# Designing a minibinder against an HxlR family regulator

A phenylalanine stands on one of the helices of the target, an HxlR family transcriptional regulator from Actinomycetes. Nearby lie a helical face of mostly small side chains and a stretch of strand and loop rich in arginine and glutamate.

The target's sequence is MATSVLGKDPRCPVARSLEVLGEKWTILVVREALAGVTRFSDFQQRLGVAKDVLAARLSTLVEFDVLERRSYRAEGERERSEYLLTEAGRDLGVVLASFAQWGDTHRPTGFGPVVEHRERGTNELLHIAFVASDGREVALENVETLSGPGALPAAG

The starting binder, a helical protein of 66 residues, is NSLSEEIRELIQEAEEEIYEDPTRFTIIKYIILAEELFDDNDDEDDEDIDLLEELYEFLKEMLEEL

Backbone model:
Amino acid sequence: MATSVLGKDPRCPVARSLEVLGEKWTILVVREALAGVTRFSDFQQRLGVAKDVLAARLSTLVEFDVLERRSYRAEGERERSEYLLTEAGRDLGVVLASFAQWGDTHRPTGFGPVVEHRERGTNELLHIAFVASDGREVALENVETLSGPGALPAAG
Amino acid sequence: NSLSEEIRELIQEAEEEIYEDPTRFTIIKYIILAEELFDDNDDEDDEDIDLLEELYEFLKEMLEEL
Repeated sequence: MATSVLGKDPRCPVARSLEVLGEKWTILVVREALAGVTRFSDFQQRLGVAKDVLAARLSTLVEFDVLERRSYRAEGERERSEYLLTEAGRDLGVVLASFAQWGDTHRPTGFGPVVEHRERGTNELLHIAFVASDGREVALENVETLSGPGALPAAG
Repeated sequence: NSLSEEIRELIQEAEEEIYEDPTRFTIIKYIILAEELFDDNDDEDDEDIDLLEELYEFLKEMLEEL
């Protein structure tokens, strides 16, 4: 079972992730949130997307608990909102890093990598990989994808 | 004096979409859009803002009940 069954398997984790992340602007909003953006106007300025599109993407992310909408009101001012990453949202950091790694490798600009991930403190350059329990990196061609306990049982 | 075109359009769109699809997604989307109209129209007259506030409070109440 080397391939996912998109749309035919209601338990497929990739398909379930795409319910949240399956629109281009949704992933790009997450990218900006991981970079520290929290306010609608700042998202809009950075992405250049129409307000109705941005509102829909933010609504999806709030609905699925990737972002938390926190309202506050300073004295004498109208209520304001920030959109803050949840734990589930912060866990998308690895997903976005994987997108960036793939994009820089296979969609190069000619100017080198746009993004680097480095370990805080050591400044060591990092990359995304499969890692075994003993810390060994496992090449993708040696990774086998199998059904786990959450998979639907075979018909019959 | 009439409502601003944007506030009137938002109210109409919210009523139509919520009638057709009363989900958390739709409600949150219109809460977000209402908040942005507050920011864009801080200097508008109180009548426009009052109507937008009514929509905003209705949406928040509806969300709490889902």

All structures and outcomes here are computed, with each design judged at its predicted interface, and none is measured. Every substitution is made in the binder, on the best design so far.

## Glu35 to Val

Glu35, on the binder's second helix, forms a salt bridge with the target's Arg69 and a hydrogen bond with its Ser81. What happens with valine there?

By the model, the design is far less likely to bind, and it is dropped. No reliable bound arrangement emerges. Valine can make neither polar bond, and this version of the binder apparently depends on them.

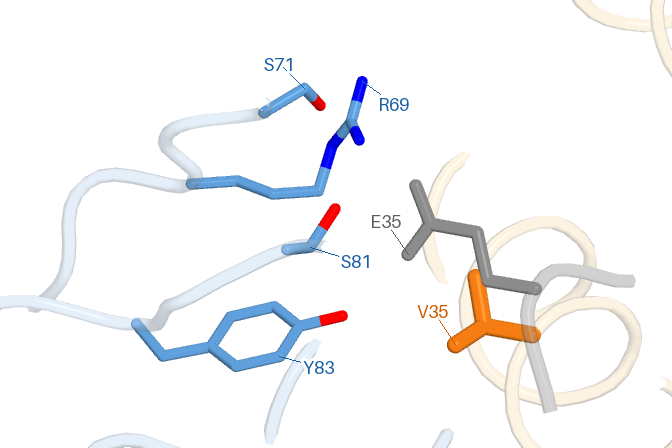
Glu35 to Val, overlaid on the earlier pose near Arg69 and Ser81, with the old side chain gray, the new one orange and target residues blue. Here and below, any dashes link polar atoms that lie close in one sampled model; the discussion ignores those that don't recur across predictions.

## Asp42 to Glu and Lys60 to Arg

Asp42, in a loop, has no lasting target contact, while Lys60, on the third helix, pairs with the target's Glu79. Do longer side chains of the same charge matter?

The predicted chance of binding hardly moves, so the starting design stays. Arg60 keeps the pairing, and Glu42 reaches the target's Arg80 without evident benefit.

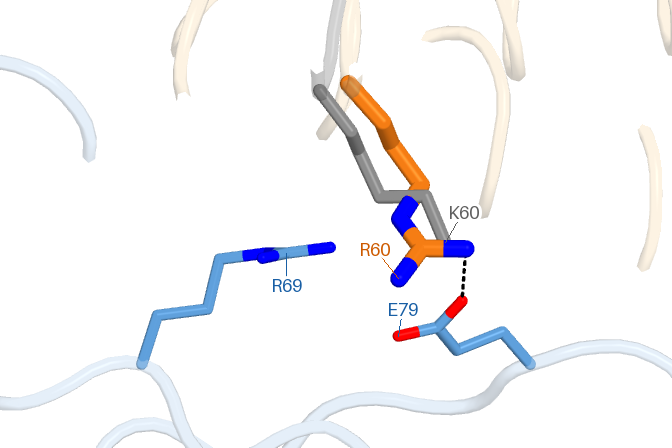
Lys60 to Arg, with the target's Arg69 and Glu79.

## Ile28 to Phe and Glu35 to Tyr

Ile28, on the second helix, rests against the target's Ser59 and Val62, and Glu35 bonds to its Arg69 and Ser81. How do two aromatic rings fare?

Binding becomes far less likely in the model, which cannot place the binder with confidence. Crowding or the lost charge could be responsible. Neither substitution is kept.

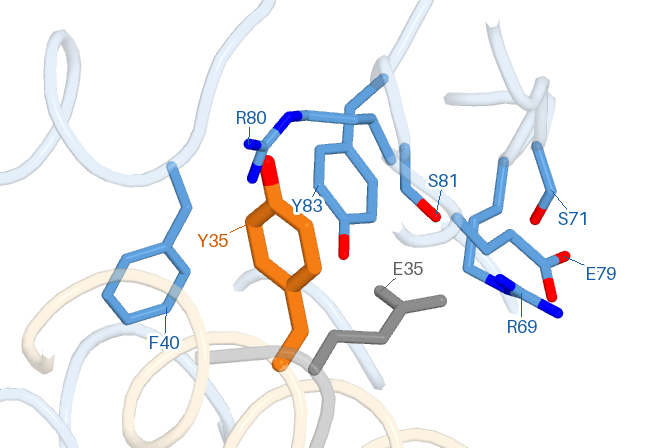
Glu35 to Tyr, overlaid on the earlier pose near the target's Arg69, Ser81 and Tyr83.

## Ile28 to Gln and Glu35 to Lys

What if Ile28, against the target's Ser59 and Val62, turns polar, while Glu35, paired with its Arg69, turns positive?

The model rates this design less likely to bind, and it is set aside. Gln28 keeps both neighbors and adds a hydrogen bond to Ser59's backbone. Lys35 only grazes Arg69, plausibly repelled by it, and the third helix loses salt bridges to the target's Arg78 and Glu79.

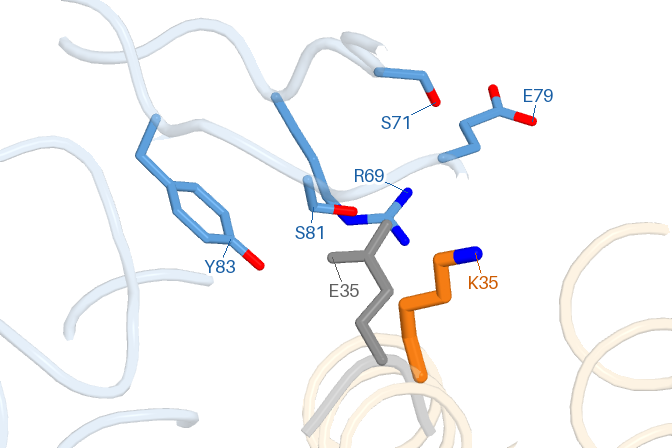
Glu35 to Lys, with the target's Arg69, Glu79 and Ser81.

## Glu36 to Ala and Tyr56 to His

Glu36, on the second helix, lies against the target's Phe40, and Tyr56, on the third, against its Glu79. What do smaller residues do?

This design is more likely to bind, by the model, and becomes the best design so far. Both contacts persist, and the binder's Glu6 now pairs with the target's Lys51. Alanine probably suits a nonpolar ring better than a carboxylate does, though His56 may share the credit.

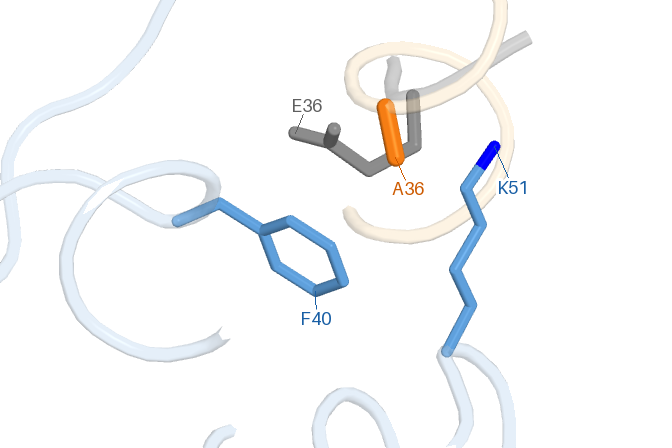
Glu36 to Ala, with the target's Phe40 and Lys51.

## Asn41 to Gln

The binder's loop residue Asn41 makes no consistent target contact. Does an extra methylene change anything?

The model finds binding about as likely as before, so Asn41 stays. Glutamine merely brushes the target's Arg78, probably too lightly to matter.

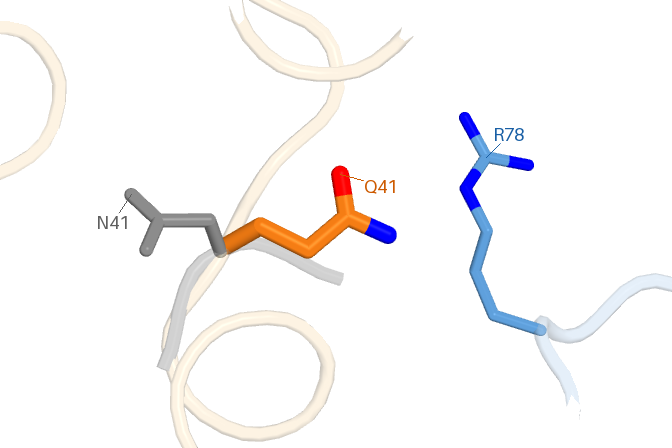
Asn41 to Gln, with the target's Arg78.

## Ile28 to Met and Glu35 to Val

Ile28 touches the target's Ser59 and Val62. Glu35 bonds to its Arg69 and Ser81, touches Arg80 and sits near the like-charged Glu79. How do methionine and valine fare together?

The design is about equally likely to bind, by the model, and is not adopted. Met28 keeps Ser59 but loses Val62, and Val35 nestles against Glu79, Arg80 and Ser81. New salt bridges, from the binder's Asp50 and Glu53 to the target's Arg78 and Arg73, may compensate. Valine's cost evidently depends on context, since Met28, Ala36 and His56 were all absent from its earlier test.

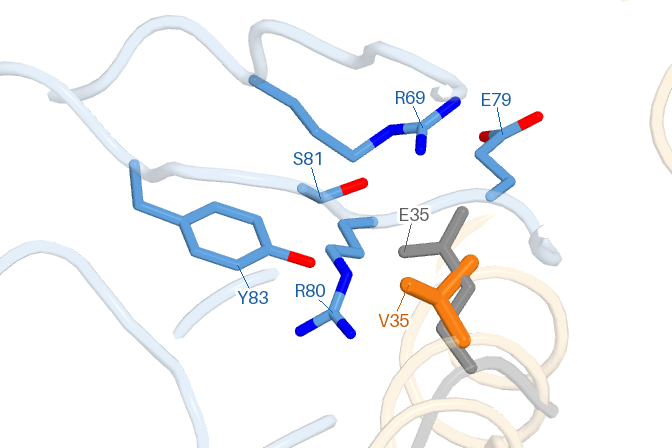
Glu35 to Val, with the target's Arg69, Glu79, Arg80 and Ser81.

## Leu33 to Ile

Leu33, on the second helix, contacts the target's Lys51 and Ala55. Can its isomer stand in?

The predicted likelihood of binding falls, and leucine is retained. Ile33 keeps Ala55 but trades Lys51 for Asp52. Branching nearer the backbone may fit less well here, though so small a shift is a weak explanation.

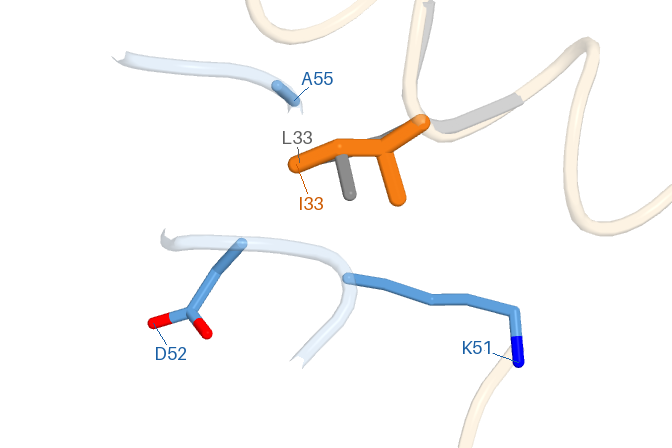
Leu33 to Ile, with the target's Lys51, Asp52 and Ala55.

## Asp42 to Trp and Glu57 to Tyr

Asp42 has no regular partner, and Glu57, on the third helix, sits near the like charge of the target's Glu79. What comes of replacing both acids with aromatics?

The model makes this design less likely to bind, so both acids remain. Trp42 leans on the target's Arg78, while Tyr57 finds no stable contact. These contacts do not explain the decline.

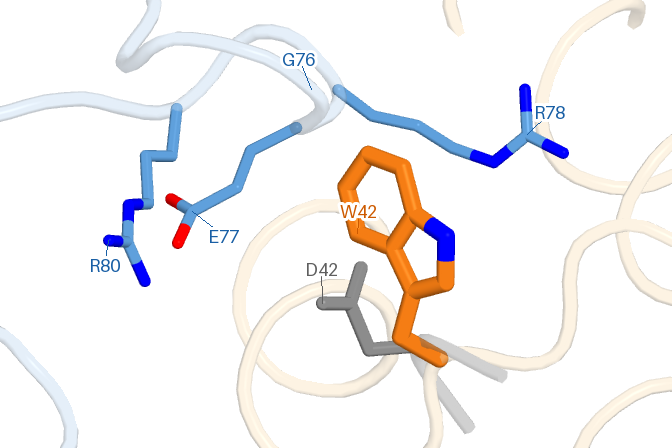
Asp42 to Trp, with the target's Glu77, Arg78 and Arg80.

## Ile32 to Gln

Ile32, midway along the second helix, sits among the target's Phe40, Ala55, Leu58, Ser59 and Tyr83. How does an amide fare there?

It leaves the design far less likely to bind, by the model, and Ile32 stays. Gln32 hydrogen-bonds to Tyr83 but loses Leu58 and Ser59. The pocket is largely hydrophobic, so the new bond probably cannot repay the lost packing and the cost of burying a polar group.

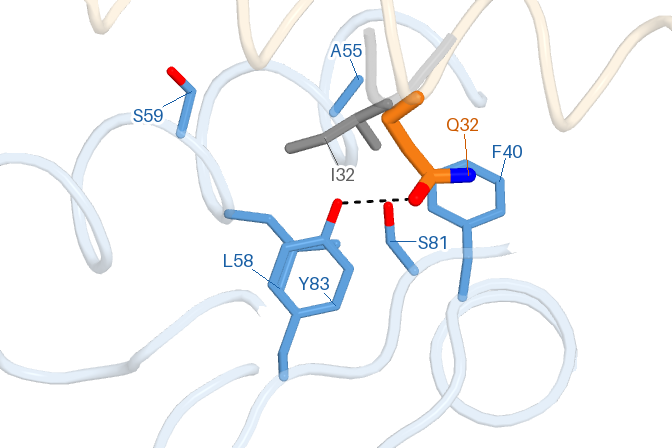
Ile32 to Gln, with the target's Phe40, Ala55, Leu58 and Tyr83.

## Lys29 to Ser

Lys29, on the second helix, lies across the target's Ala55 and Ala56 and makes a backbone hydrogen bond with its Ser59. What does shortening it do?

Binding is less likely in the model, so lysine is kept. Ser29 hydrogen-bonds to Ser59 but leaves both alanines. Lysine's long hydrocarbon stem seems to serve as a nonpolar cover for them.

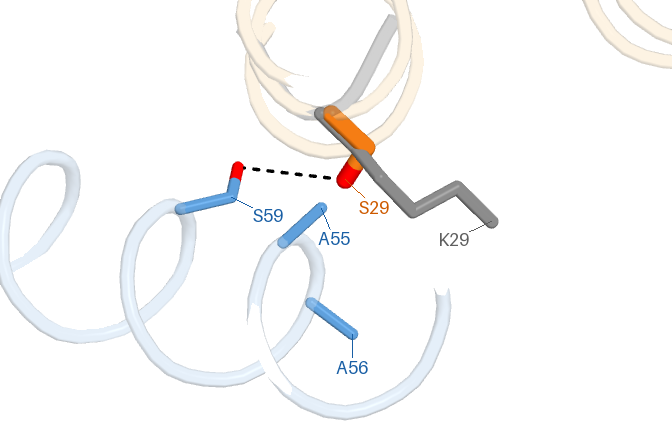
Lys29 to Ser, with the target's Ala55, Ala56 and Ser59.

## Leu37 to Glu

Leu37, late in the second helix, only skims the target's Lys51. What does a negative charge do here?

By the model, the design is more likely to bind, and it takes over as the best design so far. Glu37 forms a salt bridge with Lys51 as the binder's Glu6 lets go, and its Asp50 pairs with the target's Arg78. A marginal hydrophobic contact has become a charge match, which likely explains the gain.

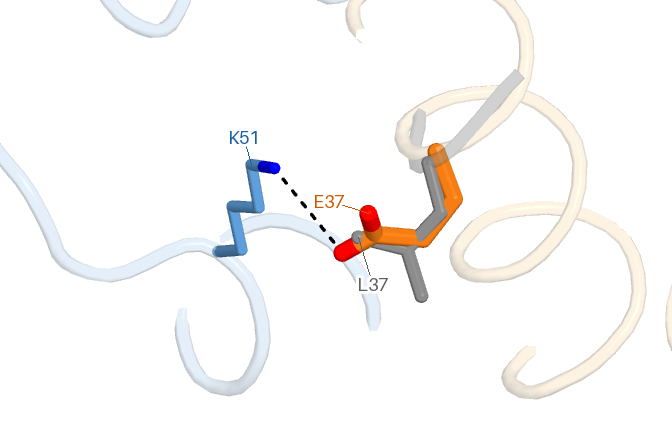
Leu37 to Glu, with the target's Lys51.

## Glu44 to Gln

Glu44, in the binder's loop, has a glancing contact with the target's Arg78. Does its charge matter?

Predicted binding is essentially unchanged, and Glu44 stays. Glutamine makes the same faint contact, suggesting that the charge contributes little.

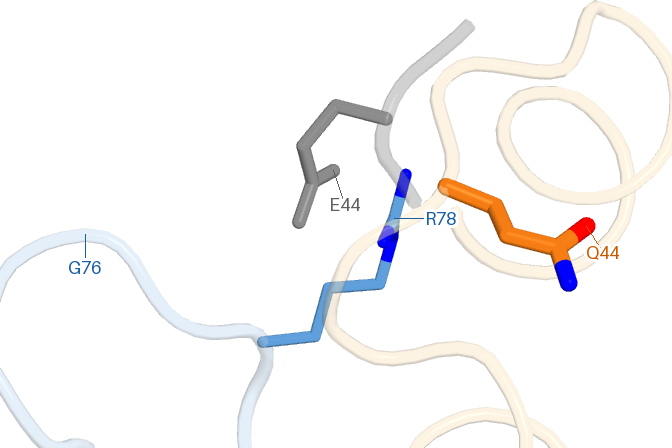
Glu44 to Gln, with the target's Gly76 and Arg78.

## Glu35 to Met and Glu44 to Ser

Glu35 now bonds to the target's Arg69 and to both the side chain and backbone of its Ser81, while Glu44 brushes its Arg78. What if both become neutral?

The model judges the design far less likely to bind, and it is discarded. Met35 touches the target's Glu79, Arg80 and Ser81 without the polar bonds, and the binder's Phe38 loses hold of Arg80. Ser44 still brushes Arg78. Position 35 is the likelier cause, since neutralizing position 44 alone makes little difference.

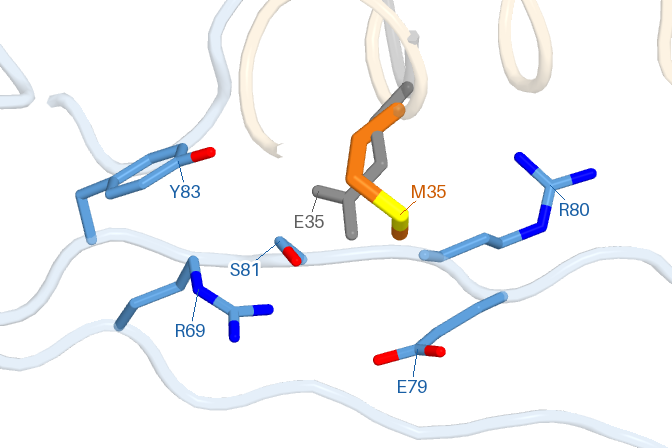
Glu35 to Met, with the target's Arg69, Arg80 and Ser81.

## Phe25 to Ile and Asp42 to Arg

Phe25, early in the second helix, touches the target's Ala56 and Ser59, with a backbone hydrogen bond to the latter. Asp42 now pairs with the target's Arg80 but lies near its Glu77. What follows from a smaller hydrophobe and a reversed charge?

The result is more likely to bind, by the model, and is the new best design so far. Ile25 keeps the hydrogen bond and meets the target's Glu63, which also gains a salt bridge from the binder's Arg24. Arg42 pairs with Glu77, though it sits near Arg80. Either substitution could supply the gain.

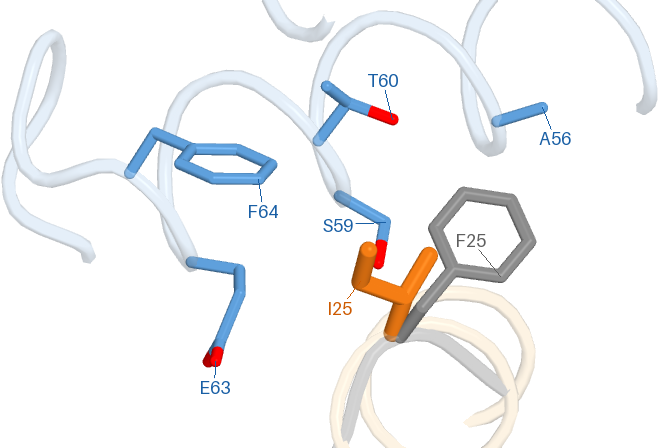
Phe25 to Ile, with the target's Ala56, Ser59 and Glu63.

## Ile25 to Asn and Leu33 to Tyr

Ile25 contacts the target's Ser59 and Glu63, and Leu33 its Lys51, Asp52 and Ala55. How do more polar residues fare?

The modelled chance of binding drops, and neither is kept. Asn25 hydrogen-bonds to the target's Ser59, Thr60 and Glu63, and Tyr33 keeps leucine's neighbors, but the binder's Arg24 loses Glu63. Hydrogen bonds that merely replace water may not offset that loss, though tyrosine's bulk could also contribute.

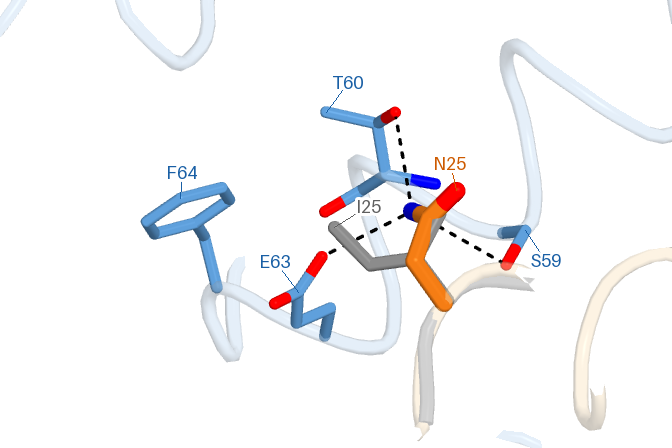
Ile25 to Asn, with the target's Ser59, Thr60 and Glu63.

## Gln12 to Arg and Asp40 to Glu

Gln12, on the first helix, has no sustained target contact, and Asp40, ending the second, pairs with the target's Lys51. Does lengthening them matter?

The model sees about the same likelihood of binding, so neither is carried forward. Arg12 finds no partner and Glu40 keeps the salt bridge, suggesting that either acid serves.

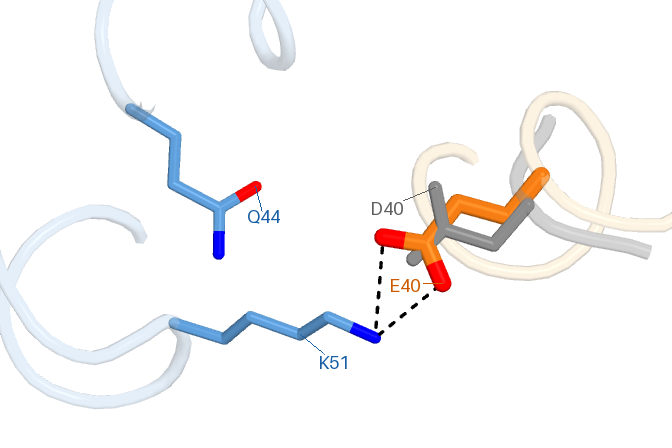
Asp40 to Glu, with the target's Gln44 and Lys51.

## Leu33 to Ile and Ile49 to Phe

Leu33 lies against the target's Lys51, Asp52 and Ala55, and Ile49, on the third helix, against its Arg78. What does this pair of hydrophobic substitutions do?

Binding is neither more nor less likely to any clear degree, by the model, and both are passed over. Ile33 retains only Ala55. Phe49 scarcely reaches Arg78, which gains a backbone hydrogen bond with the binder's Glu44. The contacts leave it unclear why Ile33 is tolerated here but costly earlier.

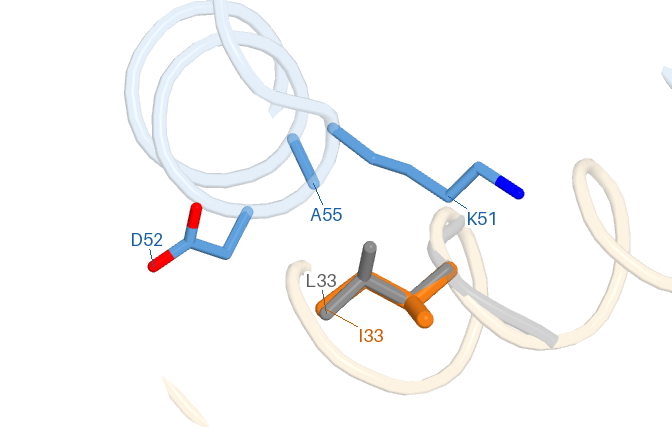
Leu33 to Ile, with the target's Lys51, Asp52 and Ala55.

## Ile28 to Met and Ile49 to Phe

Ile28 touches the target's Ser59 and Val62, and Ile49 its Arg78. What if both isoleucines are replaced?

The design comes out about as likely to bind in the model, so both isoleucines remain. Met28 trades Val62 for the target's Arg69, and Phe49 again only skims Arg78. Flexible methionine appears tolerable at position 28.

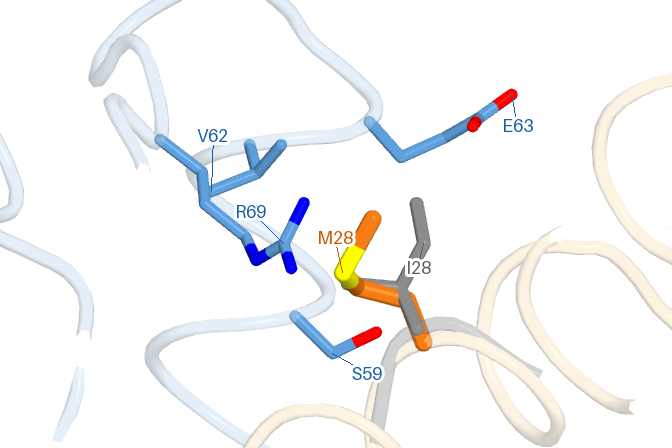
Ile28 to Met, with the target's Ser59, Val62 and Arg69.

## What the target wants from a binder

The best design overall carries Phe25 to Ile, Glu36 to Ala, Leu37 to Glu, Asp42 to Arg and Tyr56 to His. By the model, it is far more likely to bind than the start, and its interface is predicted with confidence.

Its sequence is NSLSEEIRELIQEAEEEIYEDPTRITIIKYIILAEAEFDDNRDEDDEDIDLLEELHEFLKEMLEEL

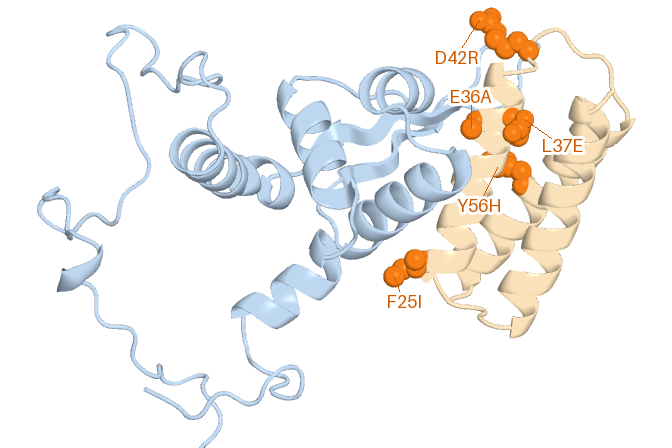
The final complex, with the target pale blue, the binder pale orange and side chains that differ from the start as orange spheres.

The predictions favor a hydrophobic stripe along the binder's second helix. Ile32 fills the pocket by the target's Phe40, Leu58 and Tyr83, while Lys29 and Leu33 cover its Ala55. Isoleucine or methionine serves at binder position 28. Ile25 and Ala36 also fit, though each arrived with a second substitution.

Around that stripe, the predictions favor matched charges: Glu35 facing the target's Arg69 and Ser81, and acids at binder positions 37 and 40 facing its Lys51. The best design also sets Arg24 and Arg42 against the target's Glu63 and Glu77, and third-helix acids against its Arg73 and Arg78. Conservative substitutions at binder positions 41 and 44 matter little.

The predictions argue against a polar residue at binder position 32, a short one at 29, and giving up Glu35, whose loss is tolerated in only one combination. They also caution against trading snug nonpolar contacts for extra hydrogen bonds.